# Fitting a nanobody to a NifU-family protein

How do you grip a surface where greasy side chains sit right beside positive charges? That is the problem posed by a largely helical site on the SUF system FeS assembly protein, NifU family, from Gemella. Lysine and arginine complicate the choice, since each offers both a charged tip to pair with and a hydrocarbon stem to lean against.

The target, possibly a single domain of the protein: MSFSDLKDLYKQVILDHSKHPRNYGVIEDSYKLEMLNPSCGDKITVSMCIENNIITDIKFIGTGCSISLASASMLTEELKGLSVEKANEKIKDFLNMIMGTEYDADNLEDSISLENISKLPARVKCATLAWKITEKILEENKNS

The starting nanobody: EVQLVESGGGLVQAGGSLRLSCVASGIDISNDELAWYRQPPGNERDWVATIGDDSTDYADSVKGRFTVSRDNAKNTLYLQMNSLEPEDTATYYCWDFFYNIWGQGTLVTVSS

Structure prediction before any mutation:
Amino acid sequence: MSFSDLKDLYKQVILDHSKHPRNYGVIEDSYKLEMLNPSCGDKITVSMCIENNIITDIKFIGTGCSISLASASMLTEELKGLSVEKANEKIKDFLNMIMGTEYDADNLEDSISLENISKLPARVKCATLAWKITEKILEENKNS
Amino acid sequence: EVQLVESGGGLVQAGGSLRLSCVASGIDISNDELAWYRQPPGNERDWVATIGDDSTDYADSVKGRFTVSRDNAKNTLYLQMNSLEPEDTATYYCWDFFYNIWGQGTLVTVSS
């Protein structure tokens, strides 16, 4: 696969996730949290079920730009079935990638397609919204 | 092959205006996330403006003076620069988020 083919693939992955979001919806009787990005009005709710320290189901619903929806869709696919510890490691690597700091690319799946967001200050909040929601859900559940 | 080529730079007096163009080839830039950057002499490359599907964003130093736009029919990104100041002197680059590619740049010099 050439360099140009890889970038075309990343573009298609992002557009596919934004147009065909995975795990779209709300889980009743679950850990859930909604946040708003005041800069562009993105609003995302993440909901998840955690059993025996494993994320057994995770969904999102909301409105927003293509980047925020794609990022949320990727999040739900990548975290489903992980332990809380593994999910936190993946979230940390994703957030580091977006901030332009050192991260383990092998820990990221489709979400690696967002790597260039670090060069787009205007899209950082869009790309991270769902991941920060999830980080907060997991932190609150860790203490309970 | 994907290329971005900037043009429209030149020498302009303070208070003047210029319009920069970035022509894309090998891709359709409709709905792409595109940005303008600038590199002042002896300094790092700084973000200037971004245009996405439904939004535009600007660095604080250029808000109200610069306007980013695109013409899908010509596959071209524009930067309209008004009320130019000497500190706007820089090489201006366009950048495509999906392909992570830069143009070769166009020099803007603003004289007092």
């Amino acid at each position: 696969m050439s360099f140009s083919d890889l970038k075309d693939l990343y573009k298609q992955v992002i557009l596919d996730h934004s147009k065909h979001p995975r795990n779209y919806g709300v889980i009743e009787d679950s850990y859930k949290l909604e946040m708003l990005n005041p800069s562009c009005g993105d609003k995302i709710t993440v909901s998840m079920c955690i059993e025996n320290n494993i994320i057994t189901d995770i969904k999102f619903i909301g409105t927003g730009c293509s980047i925020s929806l794609a990022s949320a869709s990727m999040l739900t696919e990548e975290l489903k079935g992980l332990s809380v510890e593994k999910a936190n490691e993946k979230i940390k690597d994703f957030l580091n990638m977006i901030m332009g700091t050192e991260y383990d690319a092998d820990n990221l799946e489709d979400s690696i397609s967002l790597e260039n967001i670090s060069k787009l200050p205007a899209r950082v909040k869009c790309a991270t919204l769902a991941w920060k929601i999830t980080e907060k859900i997991l932190e609150e559940n860790k203490n309970s | 092959e994907v290329q971005l080529v900037e043009s429209g730079g030149g020498l302009v007096q303070a208070g003047g205006s210029l319009r920069l163009s970035c022509v894309a080839s090998g891709i359709d830039i409709s709905n792409d996330e595109l940005a303008w950057y600038r590199q002042p002499p002896g300094n790092e490359r700084d973000w200037v403006a971004t245009i996405g599907d439904d939004s535009t964003d600007y660095a604080d130093s250029v808000k109200g003076r610069f306007t980013v736009s695109r013409d899908n029919a010509k596959n071209t990104l524009y930067l309209q620069m008004n009320s130019l100041e000497p500190e706007d002197t820089a090489t201006y680059y366009c950048w495509d988020f999906f392909y992570n590619i830069w143009g070769q740049g166009t020099l803007v010099t603003v004289s007092s």

Numbering runs sequentially along each chain, without antibody-specific conventions. All structures and binding effects here are computed rather than measured, and they may be mistaken.

At the outset, the nanobody's CDR3 loop spans the target from Lys7 and Ile14 to Asn116 and Leu120. Its framework meets the stretch from Lys119 to Ala122, while CDR1 and CDR2 converge on the target's Arg123. Each candidate is built on the current lead and compared with it.

1. With S55R, the complex is predicted to stay about as stable as before. In CDR2, Ser55 hydrogen-bonds to the target's Arg123. Arginine trades that bond for packing against Cys40, Cys65 and Arg123, and the nanobody's Glu33 and Phe97 pick up the target's Ile67. It also brings two positive charges together, which may cancel the gains. The starting design remains the lead.

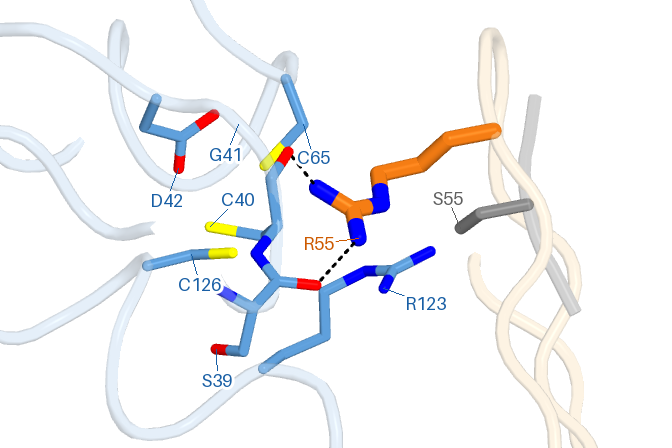
S55R near the target's Cys40, Cys65 and Arg123, with the old side chain in gray, the new one in orange and target residues in blue. Each close-up shows one of several predicted models, with close polar atoms joined by dashes; a bond that most other predictions lack is treated as absent in the text.

2. Versus the current lead, F97E is predicted to bind worse. Phe97, in CDR3, rests among the target's Ile14, Asn116, Ile117 and Leu120, and its backbone hydrogen-bonds to Asn116. The glutamate variant has no reliable placement, but a charge is plausibly a poor match for such oily neighbors. Phe97 stays.

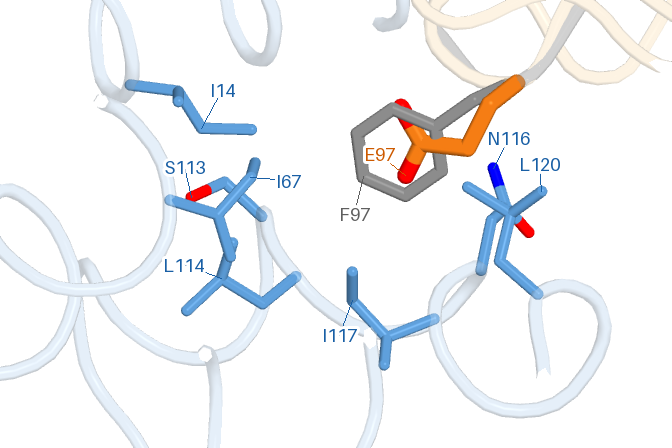
F97E overlaid on the lead's pose, beside the target's Ile14, Asn116, Ile117 and Leu120.

3. E33I strengthens predicted binding to the target. Glu33, in CDR1, lies against the target's Arg123 and forms a salt bridge with it, whereas isoleucine contacts Ile67 instead. A salt bridge has to repay the cost of pulling water off both charges, and this one may not, especially with the nanobody's Asp57 already pairing with Arg123. This candidate becomes the lead.

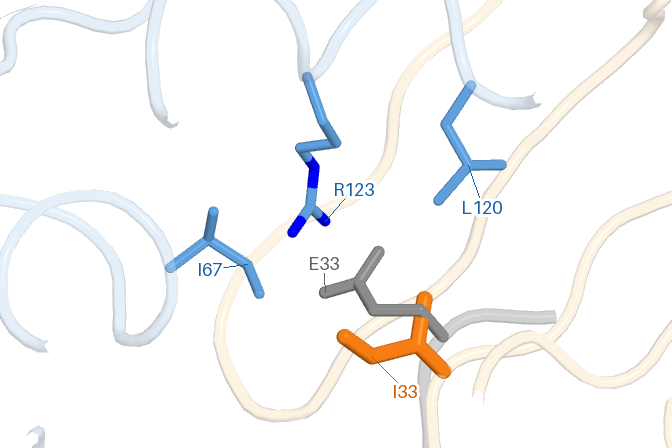
E33I among the target's Ile67, Leu120 and Arg123.

4. If S55R is now added to the Ile33 lead, predicted affinity increases. Arg55 again replaces serine's hydrogen bond with packing on the target's Cys40 and Arg123, like charges included, but this time it also bonds to the Ala122 backbone. Nearby, the nanobody's Gly52 gains a backbone hydrogen bond to Arg123, and Asp53 settles against Cys65 and Ser66. The change at position 33 seems to let CDR2 seat differently, so a mutation's value depends on its neighbors. Arg55 is carried forward.

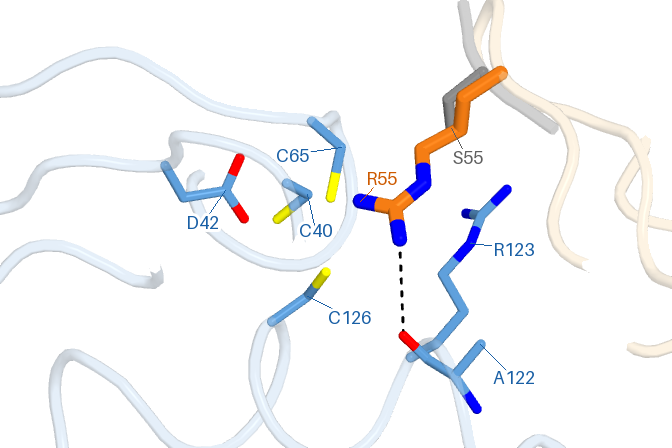
S55R on the Ile33 background, near the target's Cys40, Ala122 and Arg123.

5. Owing to D28E, I33L, D53G and R55N together, the modelled complex weakens sharply. In the lead, Asp28 only grazes the target's Lys11, and Ile33 touches Ile67. Asp53 hydrogen-bonds to Ser66 and to the backbone of Ser66 and Ile67, while Arg55 bonds to Ala122. Losing those CDR2 bonds is a plausible cause, but with no trustworthy pose the blame cannot be assigned. The lead is unchanged.

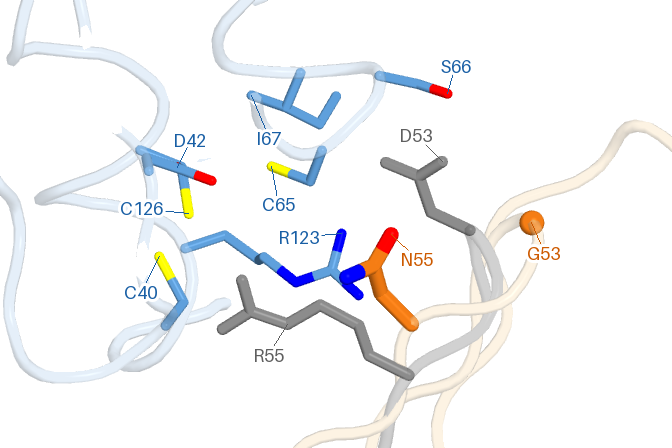
R55N and D53G near the target's Cys65, Ser66, Ile67 and Arg123.

6. Compared with the current lead, the combination D28T, N31D, F98Y and Y99I is expected to bind better. In CDR1, positions 28 and 31 previously just brushed the target's Lys11. Now Thr28 makes a backbone hydrogen bond to Lys7, and Asp31 forms a salt bridge with Lys11. In CDR3, Tyr98 keeps phenylalanine's contacts with Lys11 and Ile14 and adds Lys7 and Tyr10. Ile99 gives up tyrosine's hydrogen bond to Asp8, keeps Lys7 and reaches the hydrophobic Phe3 and Leu6. The nanobody's Arg55 slips off Cys40. Fuller coverage of the target's N-terminal helix probably explains the gain, though no single mutation can claim it. All four enter the lead.

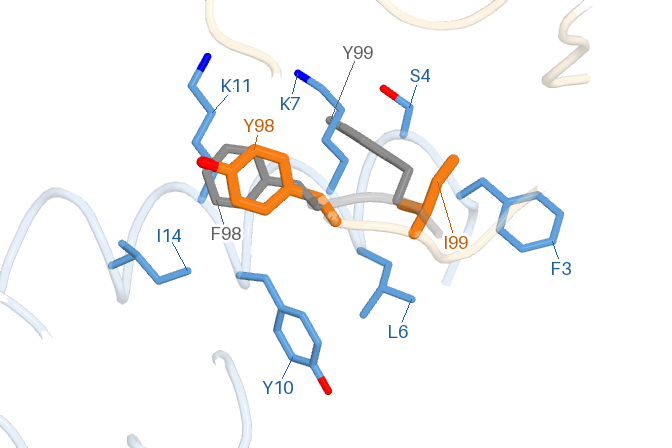
F98Y and Y99I along the target's Phe3, Leu6, Lys7, Tyr10, Lys11 and Ile14.

7. The set I27F, I33T, R55L and D57R greatly weakens predicted binding. Position 27 leans on the target's Lys7 either way, and position 33, by now only lightly engaged, remains so. The clearer changes are in CDR2, where Leu55 loses the hydrogen bond to Ala122 and Arg57 loses the salt bridge to Arg123. Those losses may matter most, even though the nanobody's Asp54 steps in to pair with Arg123. None of the four is kept.

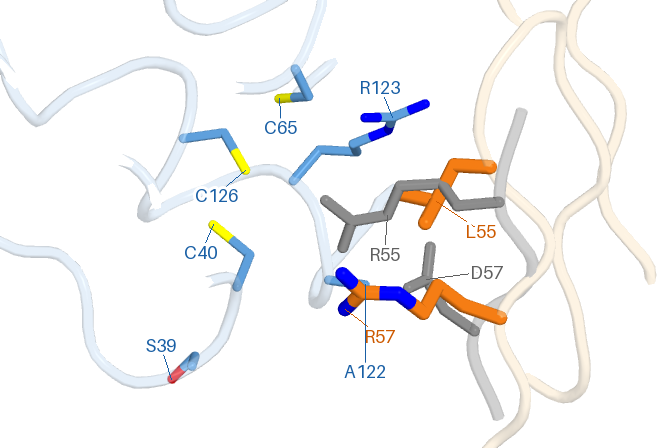
R55L and D57R beside the target's Ala122 and Arg123.

8. With D53W, R55D, F97L and N100Q, affinity will probably fall steeply. The mutations remove the side chains that bond to the target's Ser66 and Ala122, shrink the residue lying among Ile14, Ile117 and Leu120, and lengthen the one touching Asn116. No dependable pose emerges, so contacts cannot tell us which change hurts. The lead stands.

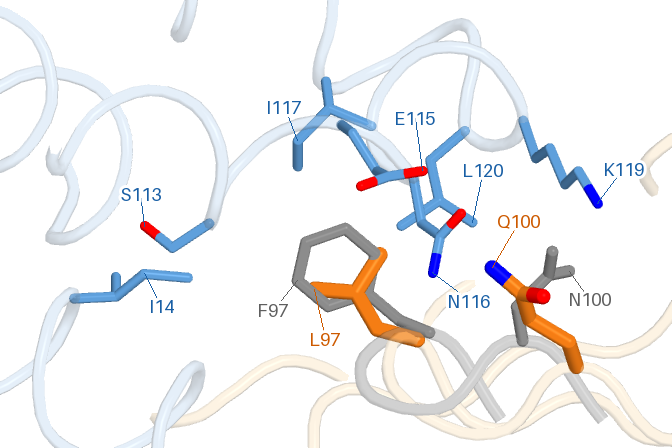
F97L and N100Q near the target's Ile14, Asn116, Ile117 and Leu120.

9. Owing to I99D, the complex is predicted to become much weaker. Ile99 covers the target's Phe3, Leu6 and Lys7. Aspartate abandons that packing, makes a backbone hydrogen bond to Lys7 and lands near the equally negative Asp8. The nanobody's Arg55 and Phe97 also lose their hydrogen bonds to Ala122 and Asn116. A nearby lysine apparently does not make this a good home for an acid, and Ile99 is retained.

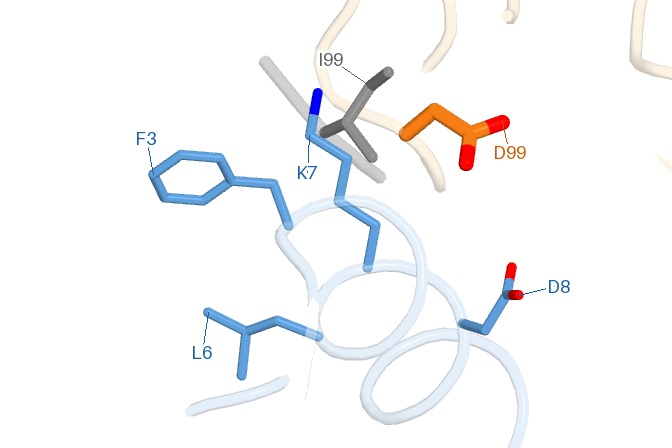
I99D beside the target's Phe3, Leu6, Lys7 and Asp8.

10. Against the current lead, W95S binds far worse in the prediction. Trp95, at the base of CDR3, spreads its rings across the target's Asn116, Lys119 and Leu120, where serine makes no lasting contact. The nanobody's Thr50, Asn100 and Trp102 lose their hold on the same stretch, suggesting that tryptophan supports its neighbors too. New salt bridges from Asp32 to the target's Lys7 and Lys11 do not compensate, and Trp95 stays.

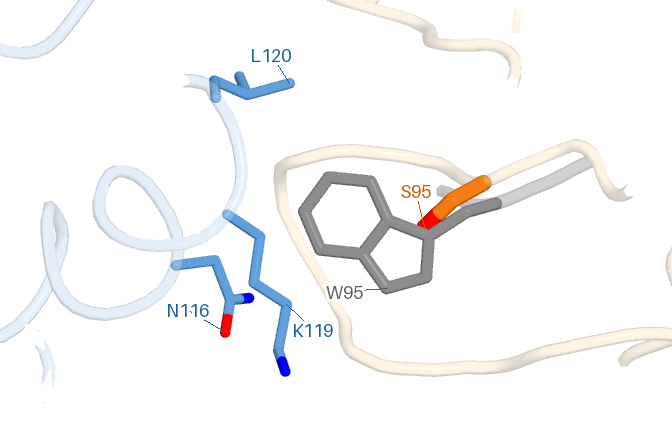
W95S facing the target's Asn116, Lys119 and Leu120.

11. Together, D31R, D32S, D53R and I99T severely weaken computed binding. In the lead, Asp31 pairs with the target's Lys11, Asp32 touches Lys7, Asp53 bonds to Ser66, and Ile99 covers Phe3 and Leu6. The variant cannot be placed with confidence. Removing three acids and adding two arginines opposite a positive surface could well cause repulsion, though the smaller, more polar Thr99 may contribute. The set is dropped.

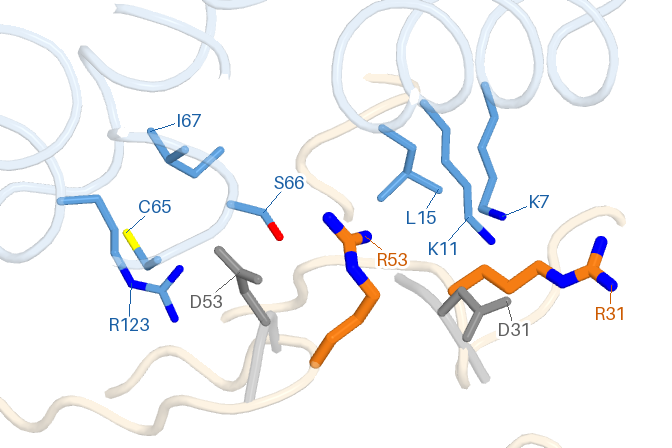
D53R and D31R overlaid on the lead's pose, near the target's Lys11, Ser66, Ile67 and Arg123.

12. Given D53F, D96E, F97Y and Y98W, affinity is expected to decrease. Phe53 exchanges aspartate's hydrogen bonds for packing on the target's Ile14, Ile67 and Arg123. Glu96 turns a faint contact with Lys7 into a salt bridge. Tyr97 bonds to the Ser113 backbone but loses Ile14, and Trp98 touches the same residues as tyrosine did. The new contacts may not repay the lost bonds at Ser66 and Ile67, but the effects cannot be separated. The lead holds.

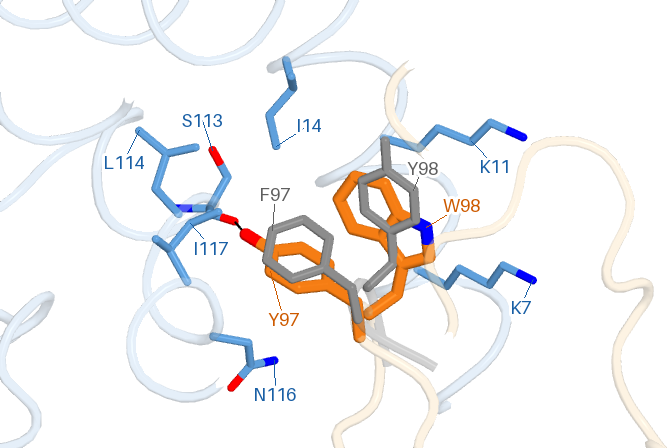
F97Y and Y98W near the target's Lys11, Ile14, Ser113 and Asn116.

13. With W95Q, the modelled complex weakens greatly. Glutamine is longer than serine, yet of tryptophan's partners on the target it manages only to skim Lys119. Once more the nanobody's Thr50, Asn100 and Trp102 lose contact, and Asp32 gains salt bridges to little avail. Both replacements point to a need for a broad, largely nonpolar side chain, so Trp95 remains.

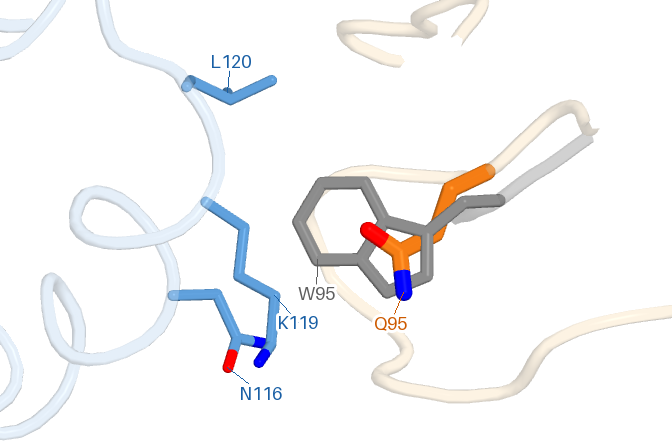
W95Q facing the target's Asn116, Lys119 and Leu120.

14. Relative to the current lead, G52Y is predicted to bind worse. Gly52, in CDR2, hydrogen-bonds through its backbone to the target's Arg123. Tyrosine replaces that bond with packing on Cys65, Ile67 and Arg123, while the nanobody's Arg55 shifts toward Cys65, losing its Ala122 bond and its packing on Arg123. The ring seems to crowd a closely seated loop, and glycine is kept.

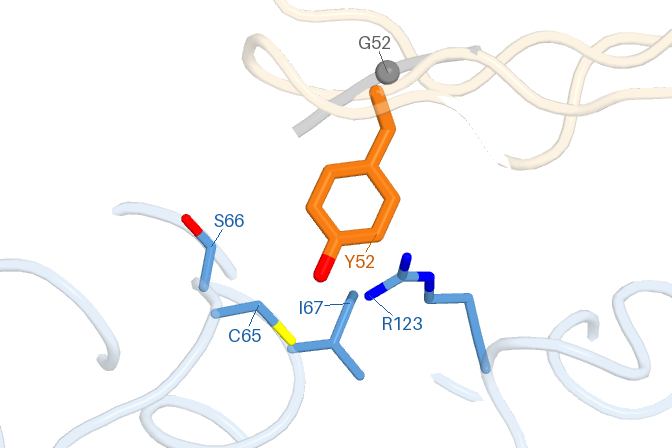
G52Y among the target's Cys65, Ser66, Ile67 and Arg123.

15. G52L weakens predicted binding to the target. Leucine touches the same target residues as tyrosine and likewise forfeits glycine's bond to Arg123. The nanobody's Arg55 finds a salt bridge with Asp42 but again lets go of Ala122. Since aromatic and aliphatic replacements both lose ground, bulk itself is the likely problem. Gly52 stays.

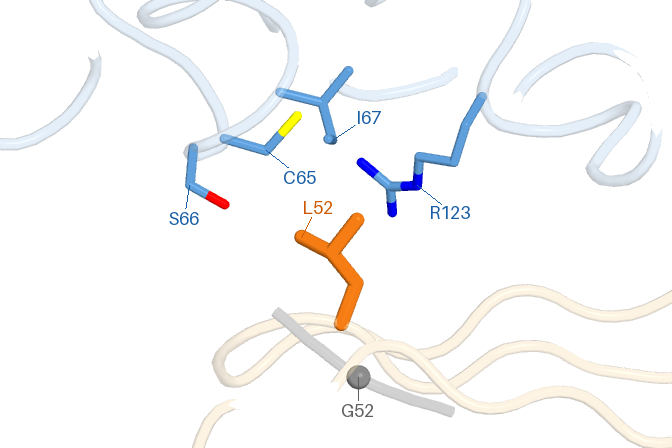
G52L among the target's Cys65, Ser66, Ile67 and Arg123.

The best design overall is candidate 6, carrying D28T, N31D, E33I, S55R, F98Y and Y99I. It is predicted to bind far better than the starting nanobody, with moderate confidence in the modelled interface.

Its sequence: EVQLVESGGGLVQAGGSLRLSCVASGITISDDILAWYRQPPGNERDWVATIGDDRTDYADSVKGRFTVSRDNAKNTLYLQMNSLEPEDTATYYCWDFYINIWGQGTLVTVSS

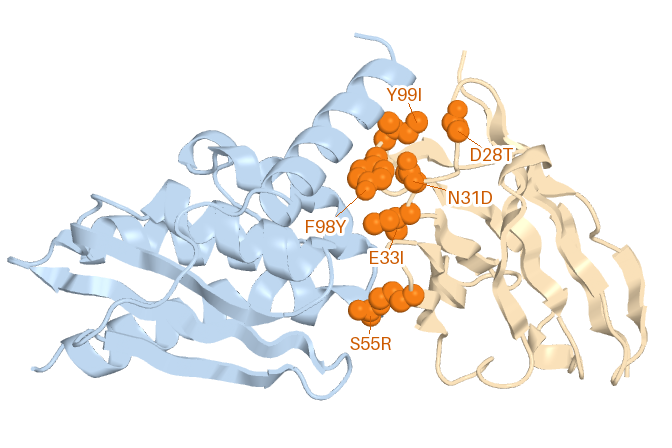
The whole final complex, with the target in pale blue, the nanobody in pale orange and side chains that differ from the start as orange spheres.

What does this target want? The predictions favor a hydrophobic CDR3: a broad tryptophan at 95 over the target's Asn116, Lys119 and Leu120, phenylalanine at 97 among Ile14, Ile117 and Leu120, and isoleucine at 99 against Phe3 and Leu6. Tyr98 extends that coverage, although it was only introduced as part of a group. The framework's Tyr37 and Trp47, never varied, hold the target's Lys119 to Ala122.

Around this core, the predictions favor a closely seated, hydrogen-bonding CDR2, with glycine at 52 and, alongside isoleucine at 33, arginine at 55 reaching the target's Ala122 backbone. On less direct evidence, they also favor aspartates at 31, 53 and 57, facing the target's Lys11, Ser66 and Arg123 respectively.

The changes to avoid, by these predictions, are acids at 97 or 99, smaller polar residues at 95, bulk at 52 and, more tentatively, swapping the nanobody's interface acids for arginines. An extra salt bridge is a poor reason to give up packing or backbone hydrogen bonds at this site.